Side-chain swaps in a nanobody against a bacterial DUF302 domain-containing protein

An exposed strand offers a binder backbone hydrogen bonds, but water competes for them, as it does for any polar side chains nearby. This site on a bacterial DUF302 domain-containing protein posed that problem, combining an N-terminal strand with largely polar loops and the glutamate-rich end of a helix.

Target sequence: MSYFIRLSTNFKFDDAIDRMTKALQTEGFGILTDIDVKATLKEKLDVDFKKYRILGACNPSFAYKAFQVEDQIGIMMPCNVTVIEQDNGHVDISIMDPTAAFNVIENEELQPFAVELKNRLERCLTYLEEE

Starting nanobody (VHH) sequence: QVQLQESGGGLVQPGGSLRLSCSASGSDRAFNIMGWYRQALGKQRELVANIAKGGRANYIDSVKGRFTISRDNAKNMVYLQMNSLKPEDTAVYFCNAVPGIGSSGDDDYDYWGQGTQVTVSS

Computed backbone of the complex, before any changes:
């Protein structure tokens, strides 16, 4: 079982981020965190790394309900999305697979939330595949 | 299993035209990006053009205005119309296909055709 779902695109890197952010908003997600891995590694280690962005996506209503059934679920949230420019020039957009990620939590009340969260995140990738 | 089959290569004089075709078979996965690469003798394989499922196309600068990539999603085909051909376009041209949305790490590899020779010479 893979922990991610991926779409390879021919978007430019910054365009991919803009498009995914808008798709996430359509499905009710806001961006809570934004990590520029390339810039961070240059700053901290003085190494040149490929363009790599980590976006923390959150749907507040969904998160509130999840907290009501599992106190420690915040360790698995927000849902991370990665945007990576690969050596071949493609830009990969990947989402966490919540059904795989939440599987290590022995709490059956989370399974409907994991499925719905996965469906919403997958629709975001589908919107971008169709563009 | 996925198979990509190129056709349309050949010998042509400078200024001439060729149309390459590539059919993809053997997959129930949708291909998100299809494209053409080329490899001239003694050189590394390079991108020529790619096209997304929705029609967004990219070209390298040396072929812009001369080459047009297109695809037929219903037939799982990609095409490269090559106009105003130059000797520098001589190469083996390879079809490439990239899978659509996937949750598995076991097959995110690109698929490649066997290549078709394009020779531009008088």
């Amino acid at each position: 079982m893979s922990y991610f779902i991926r779409l390879s695109t021919n978007f430019k890197f910054d365009d991919a981020i803009d498009r995914m952010t808008k798709a996430l908003q359509t499905e009710g997600f806001g961006i809570l965190t934004d990590i520029d891995v390339k810039a961070t590694l240059k700053e901290k280690l003085d190494v040149d790394f490929k363009k790599y962005r980590i976006l923390g996506a959150c749907n507040p209503s969904f998160a509130y309900k999840a907290f009501q059934v599992e106190d420690q679920i915040g360790i698995m949230m927000p849902c991370n999305v990665t945007v990576i420019e690969q050596d071949n020039g493609h830009v990969d957009i990947s989402i966490m697979d919540p059904t795989a990620a939440f599987n290590v939590i022995e709490n059956e009340e989370l399974q409907p939330f994991a499925v719905e969260l996965k469906n919403r995140l997958e629709r975001c990738l589908t919107y971008l595949e169709e563009e | 299993q996925v198979q990509l089959q190129e056709s349309g290569g050949g010998l042509v004089q400078p200024g001439g035209s060729l149309r390459l075709s590539c059919s993809a078979s053997g997959s129930d996965r949708a291909f998100n990006i299809m494209g053409w690469y080329r490899q001239a003798l003694g050189k590394q394989r390079e991108l020529v053009a790619n096209i997304a499922k929705g029609g967004r196309a990219n070209y390298i600068d040396s072929v812009k205005g001369r080459f047009t990539i297109s695809r037929d999603n219903a037939k799982n085909m990609v095409y490269l119309q090559m106009n105003s051909l130059k000797p520098e376009d001589t190469a083996v041209y390879f079809c490439n296909a990239v899978p659509g949305i996937g949750s598995s790490g076991d097959d995110d590899y690109d698929y490649w055709g066997q290549g078709t020779q394009v020779t531009v010479s008088s």

All structures and outcomes here were computed rather than measured, with each effect judged from a predicted interface. Residues were numbered sequentially along each chain, without an antibody numbering scheme. Each mutant was made from and compared with the parent, meaning the best design up to that point.

The N50W mutant, set against the parent, was predicted to be a far weaker binder. Asn50 in CDR2 had hydrogen-bonded to target Asn10, and with tryptophan there the nanobody could not be placed reliably on the target. The indole was probably too bulky for a space that had suited a small amide.

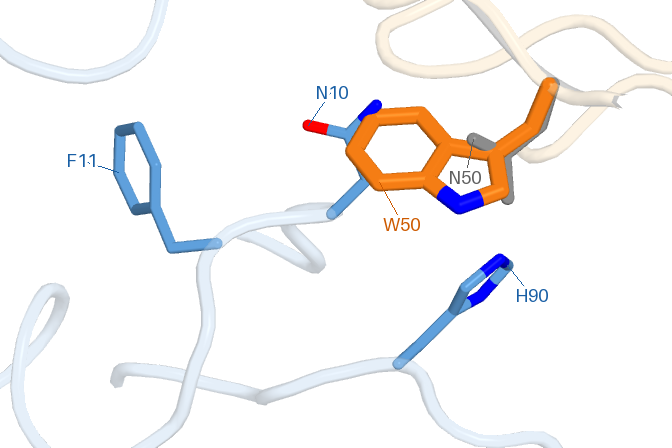
N50W laid onto the parent's pose, with the old side chain in gray, the new one in orange, and target Asn10, Phe11 and His90 in blue. These views use one predicted model apiece and draw its polar contacts as dashes; a bond that most other predictions lack is treated as absent in the text.

I101V with S103Y, both in CDR3, left the modelled hold on the target tighter. Ile101 had rested against target Leu7, Leu125, Thr126 and Glu129, whereas valine kept only Leu125. Ser103 had merely grazed the target, but tyrosine packed against its Ile5 and hydrogen-bonded to its Glu122. Binder Tyr37 and Ser104 also gained hydrogen bonds, while binder Asp108 lost its salt bridge to target Arg6. A tyrosine linking strand and helix may have outweighed the losses, though neither swap was tested alone. Both were carried forward.

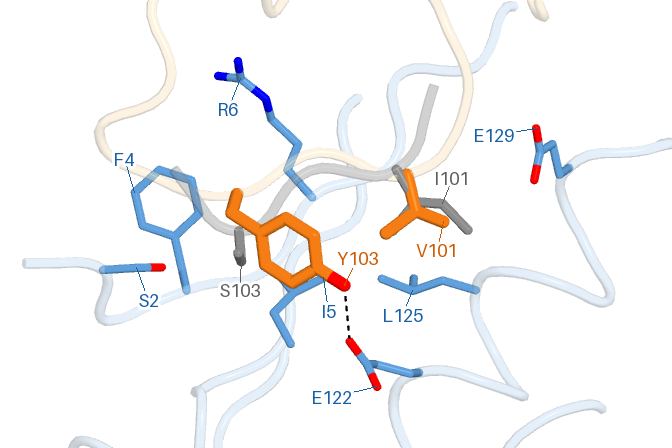
I101V and S103Y, with target residues including Ile5, Glu122, Leu125 and Glu129.

With G102Y introduced, the predicted affinity rose. Gly102 in CDR3 had made a backbone-to-backbone hydrogen bond with target Arg6. Tyrosine preserved it and laid its ring against target Phe4 and Arg6, although binder Ile33 lost its packing on target Asn10. The ring probably helped by covering strand surface that glycine had left open. This mutant became the parent.

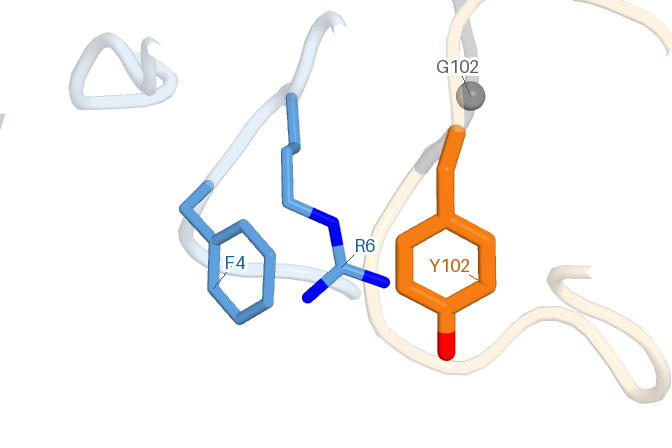
G102Y beside target Phe4 and Arg6.

The computed verdict on V98G was greatly reduced binding. Val98 in CDR3 had only brushed target Ser8 and His90, and glycine made no lasting contact. Binder Ile33 traded its packing on target Ser8 for Asn10, and binder Tyr109 came away from target Arg6. Valine may therefore have braced the neighboring loops in a way that flexible glycine could not.

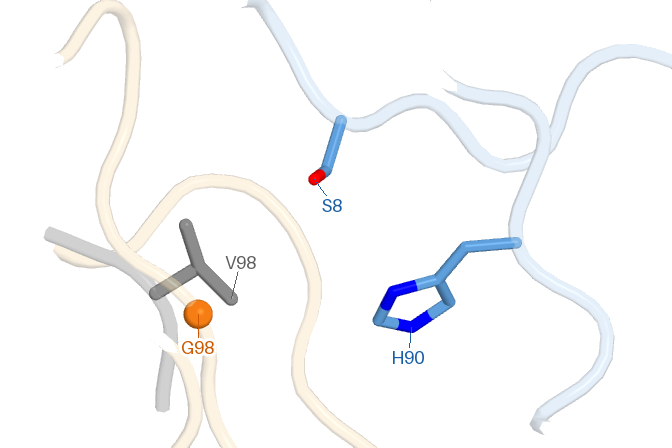
V98G beside target Ser8 and His90.

I51Q with R56M, within CDR2, was predicted to disfavor binding. Binder position 51 scarcely met target Asn10 before or after. Methionine at 56 retained the packing on target Asn10 and Phe11 and the backbone hydrogen bond, but lacked arginine's side-chain bonds to target Asn10 and the Glu131 backbone. Those bonds may have been worth more than relief from the like charge of target Arg19, or glutamine may have unsettled the nanobody's own packing.

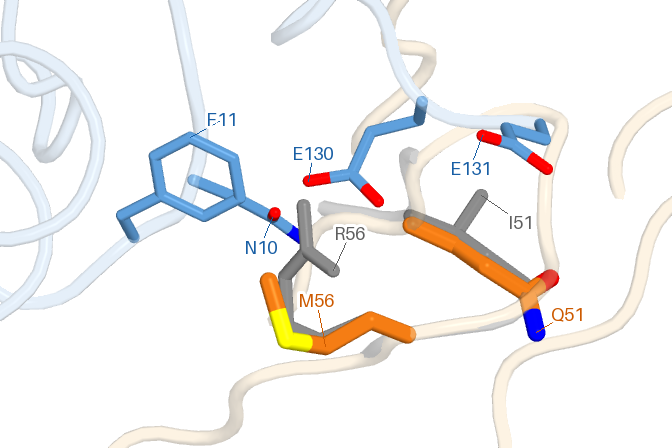
I51Q and R56M, with target Asn10, Phe11, Glu130 and Glu131.

The mutant carrying V98P and Y109L in CDR3 was modelled as a much weaker binder than the parent. Tyr109 had packed against target Arg6 and Ser8 and hydrogen-bonded to Ser8 and His90, while leucine had no stable contact. Proline pressed against target Ser8, Asn10 and His90, and the nanobody shifted. Either losing the tyrosine's ring and hydroxyl or constraining the backbone with proline could have been responsible.

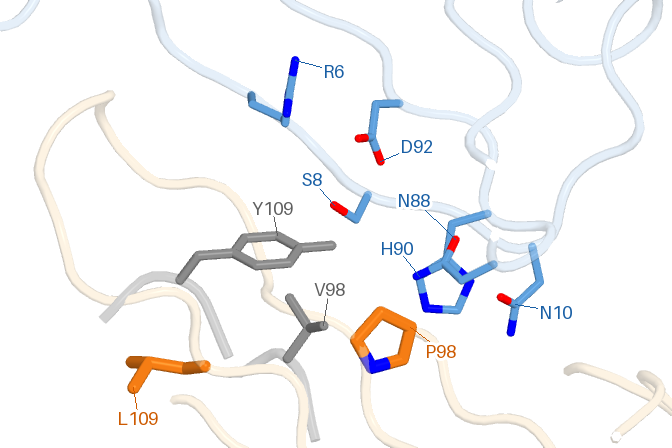
V98P and Y109L, with target residues including Arg6, Ser8, Asn10 and His90.

A52D with V101D left the predicted hold looser. Ala52 in CDR2 had lightly touched target Asn10, and aspartate packed against it. Val101 had skimmed a partly hydrophobic patch including target Ile5, Leu7 and Leu125, and its replacement put a negative charge near target Glu129. Binder Lys53 lost its salt bridge to that glutamate, and binder Arg56 lost a hydrogen bond to target Asn10. Charge repulsion and crowding were both plausible causes.

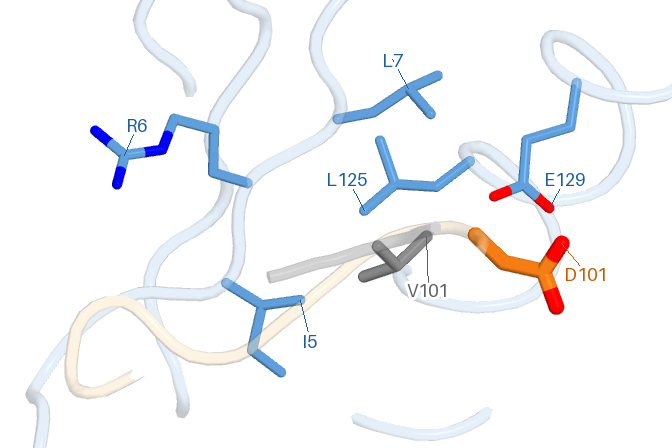
V101D among target Ile5, Arg6, Leu7, Leu125 and Glu129.

With N32D and G54A introduced, the computed affinity rose. Asn32 in CDR1 had hydrogen-bonded to the backbone of target Ser8, whereas aspartate lay against target Glu129 despite their like charges. Ala54 in CDR2 just reached target Glu130 and Glu131, where glycine had made no steady contact. Binder Lys53 lost its salt bridge to target Glu129 and in this design paired with Glu130. The contacts did not readily explain the gain. Both swaps passed into the parent.

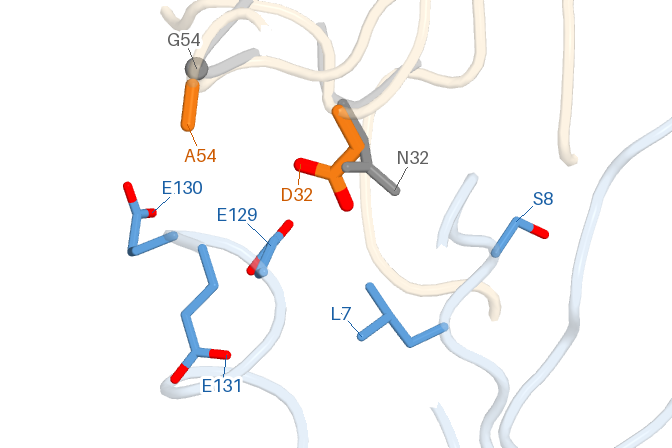
N32D and G54A, with target Leu7, Ser8, Glu129, Glu130 and Glu131.

The predicted verdict on R56Y with G100R was sharply reduced binding. Tyrosine packed against target Asn10 and Phe11 but, like methionine, lacked the side-chain hydrogen bonds of binder Arg56. In CDR3, Gly100 had hardly touched target Glu129, while arginine formed a salt bridge with it and lay against target Leu7. The pose moved, and binder Lys53 parted from target Glu130. The new ion pair apparently could not repay what was lost.

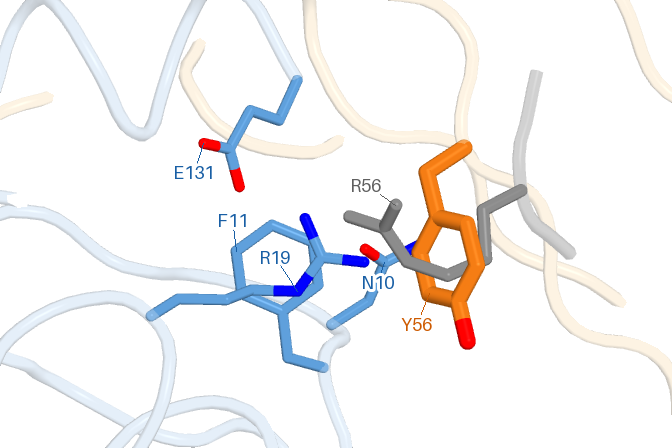
R56Y beside target Asn10, Phe11, Arg19 and Glu131.

Y102P within CDR3 strongly disfavored binding in the prediction. Tyr102 had covered target Phe4 and Arg6 and paired with the Arg6 backbone, whereas proline only grazed target Ile5. Proline has neither an aromatic ring nor a backbone NH, and it fits poorly in a paired strand, which probably explained why the packing and the hydrogen bond vanished together.

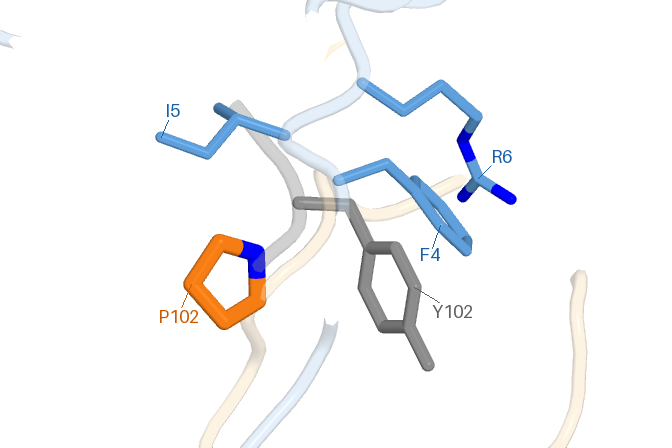
Y102P beside target Phe4, Ile5 and Arg6.

The A52L mutant was expected to be a far weaker binder than the parent. Ala52 had made only glancing contact with target Asn10, yet leucine left no dependable model of the complex. Together with the earlier mutant containing aspartate here, this suggested that the position had little room for more than a methyl group.

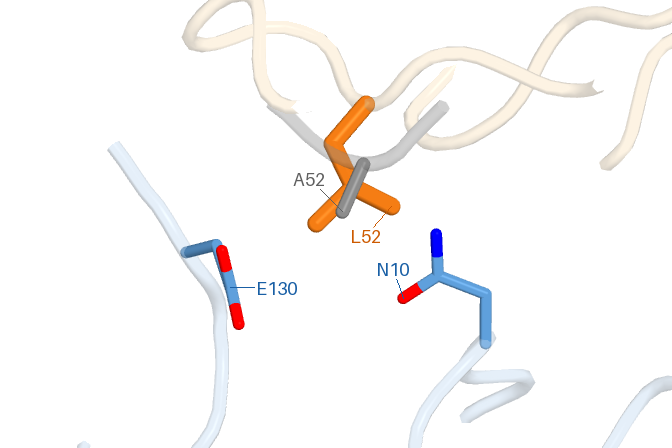
A52L beside target Asn10 and Glu130.

N50S with Y102F left the modelled hold much looser. Serine kept a hydrogen bond to target Asn10 but lost the packing that asparagine had supplied. Phenylalanine kept the backbone bond and packing with target Arg6 but no longer covered Phe4. The salt bridge from binder Lys53 to target Glu130 also disappeared. Trimming these side chains may have slackened the fit, though their shares could not be separated.

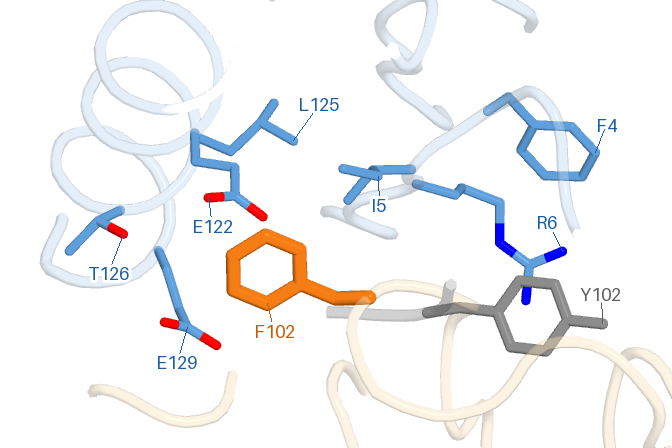
Y102F, with target residues including Phe4, Ile5, Arg6 and Glu122.

With I33K and R56K introduced, the predicted affinity fell steeply. Ile33 in CDR1 had sat against target Ser8, Thr9 and His90, and binder Arg56 had engaged target Asn10, Phe11 and Glu131. No trustworthy pose emerged for the mutant. Lysine at 33 may have forced a charge into a packed spot, while lysine at 56 preserved the charge without arginine's spread of hydrogen-bond donors.

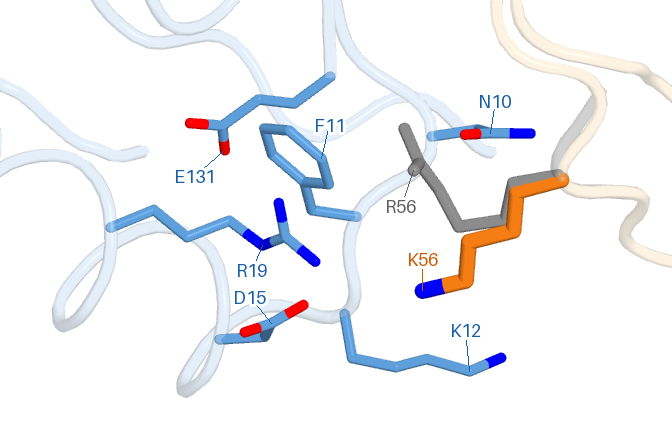
R56K laid onto the parent's pose, with target residues including Asn10, Phe11, Arg19 and Glu131.

The computed verdict on D32K was greatly reduced binding. Lysine still packed against target Glu129, removed the like-charge pairing, and added hydrogen bonds to the backbone of target Leu128 and Glu129. Elsewhere, however, binder Tyr37 lost its packing on target Asn88, binder Tyr102 left target Phe4, and binder Lys53 lost its bridge to target Glu130. The longer side chain may have made its local gains at the expense of the wider fit.

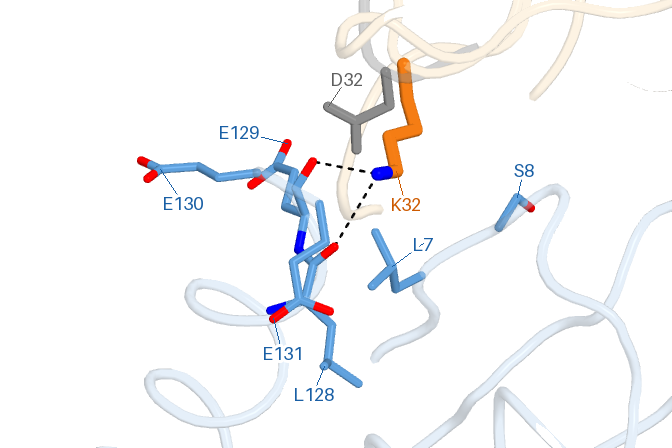
D32K, with target residues including Leu128, Glu129 and Glu130.

I33F with S104L was predicted to disfavor binding heavily. Ser104 in CDR3 had hydrogen-bonded to target Ser2 and the backbone of Tyr3 and Phe4, and binder Ile33 had packed farther along the same strand. The mutant's placement was too uncertain to assign contacts. Leucine lacks serine's hydroxyl and phenylalanine is bulkier than isoleucine, so either could have spoiled the fit.

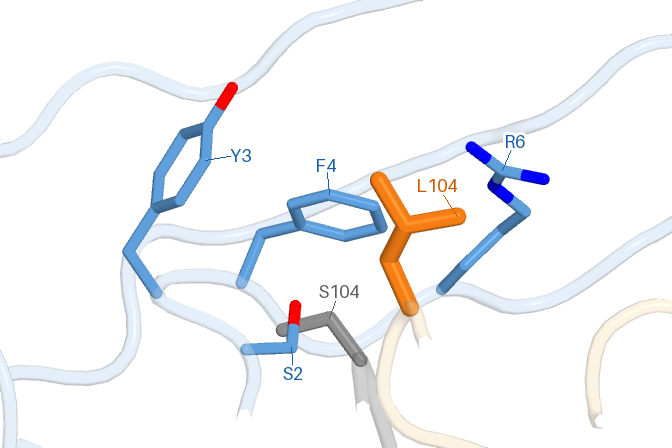
S104L beside target Ser2, Tyr3, Phe4 and Arg6.

The mutant carrying R29K and Y102F, set against the parent, was a far weaker predicted binder. Arg29 in CDR1 had formed a salt bridge with target Glu129, but the shorter lysine found no steady partner, and binder Lys53 again lost target Glu130. Phe102 retained tyrosine's contacts with target Phe4 and Arg6. This pointed toward the lost salt bridges, although both mutants containing Y102F fared badly and the hydroxyl may also have mattered.

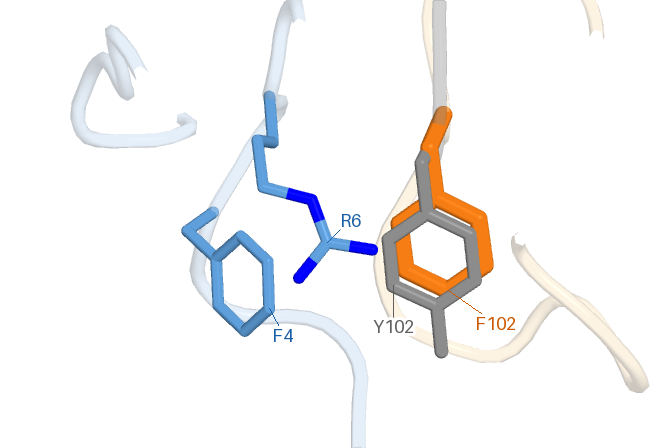
Y102F beside target Phe4 and Arg6.

The best design overall carried N32D, G54A, I101V, G102Y and S103Y. It was predicted to bind far better than the starting nanobody, and its interface was modelled with confidence.

Final sequence: QVQLQESGGGLVQPGGSLRLSCSASGSDRAFDIMGWYRQALGKQRELVANIAKAGRANYIDSVKGRFTISRDNAKNMVYLQMNSLKPEDTAVYFCNAVPGVYYSGDDDYDYWGQGTQVTVSS

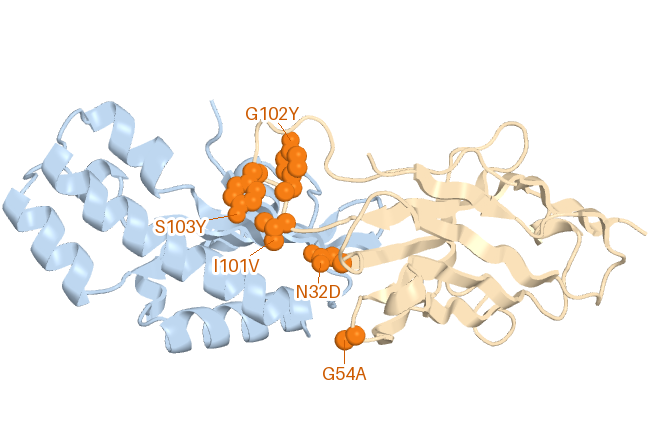
The whole final complex, with the target in pale blue, the binder in pale orange, and side chains that differ from the start as orange spheres.

The predictions favored a binder whose CDR3 followed the target's N-terminal strand with both hydrogen bonds and aromatic packing. Binder Tyr102, the only gain isolated by a single swap, paired with target Arg6 and covered Phe4. Binder Tyr103 linked target Ile5 and Glu122, the small, polar Ser104 bonded to the start of the strand, and binder Tyr109 lay against target Arg6. Binder Val98 appeared to support this arrangement.

Around target Asn10, the favored binder had amides at 50 and 58, a small alanine at 52 and arginine at 56, with its aliphatic Ile33 nearby and its framework Tyr37 on target Asn88. At the acidic helix end, binder Arg29 and Lys53 paired with target Glu129 and Glu130, yet binder position 32 did much better with aspartate than lysine, so matching charges alone was a poor guide. The predictions argued against bulk at binder positions 50 and 52, glycine at 98 and proline at 102. Less directly, the paired swaps cautioned against charge or bulk at 33, an acid at 101, and giving up side-chain hydrogen bonds at 56, 104 or 109.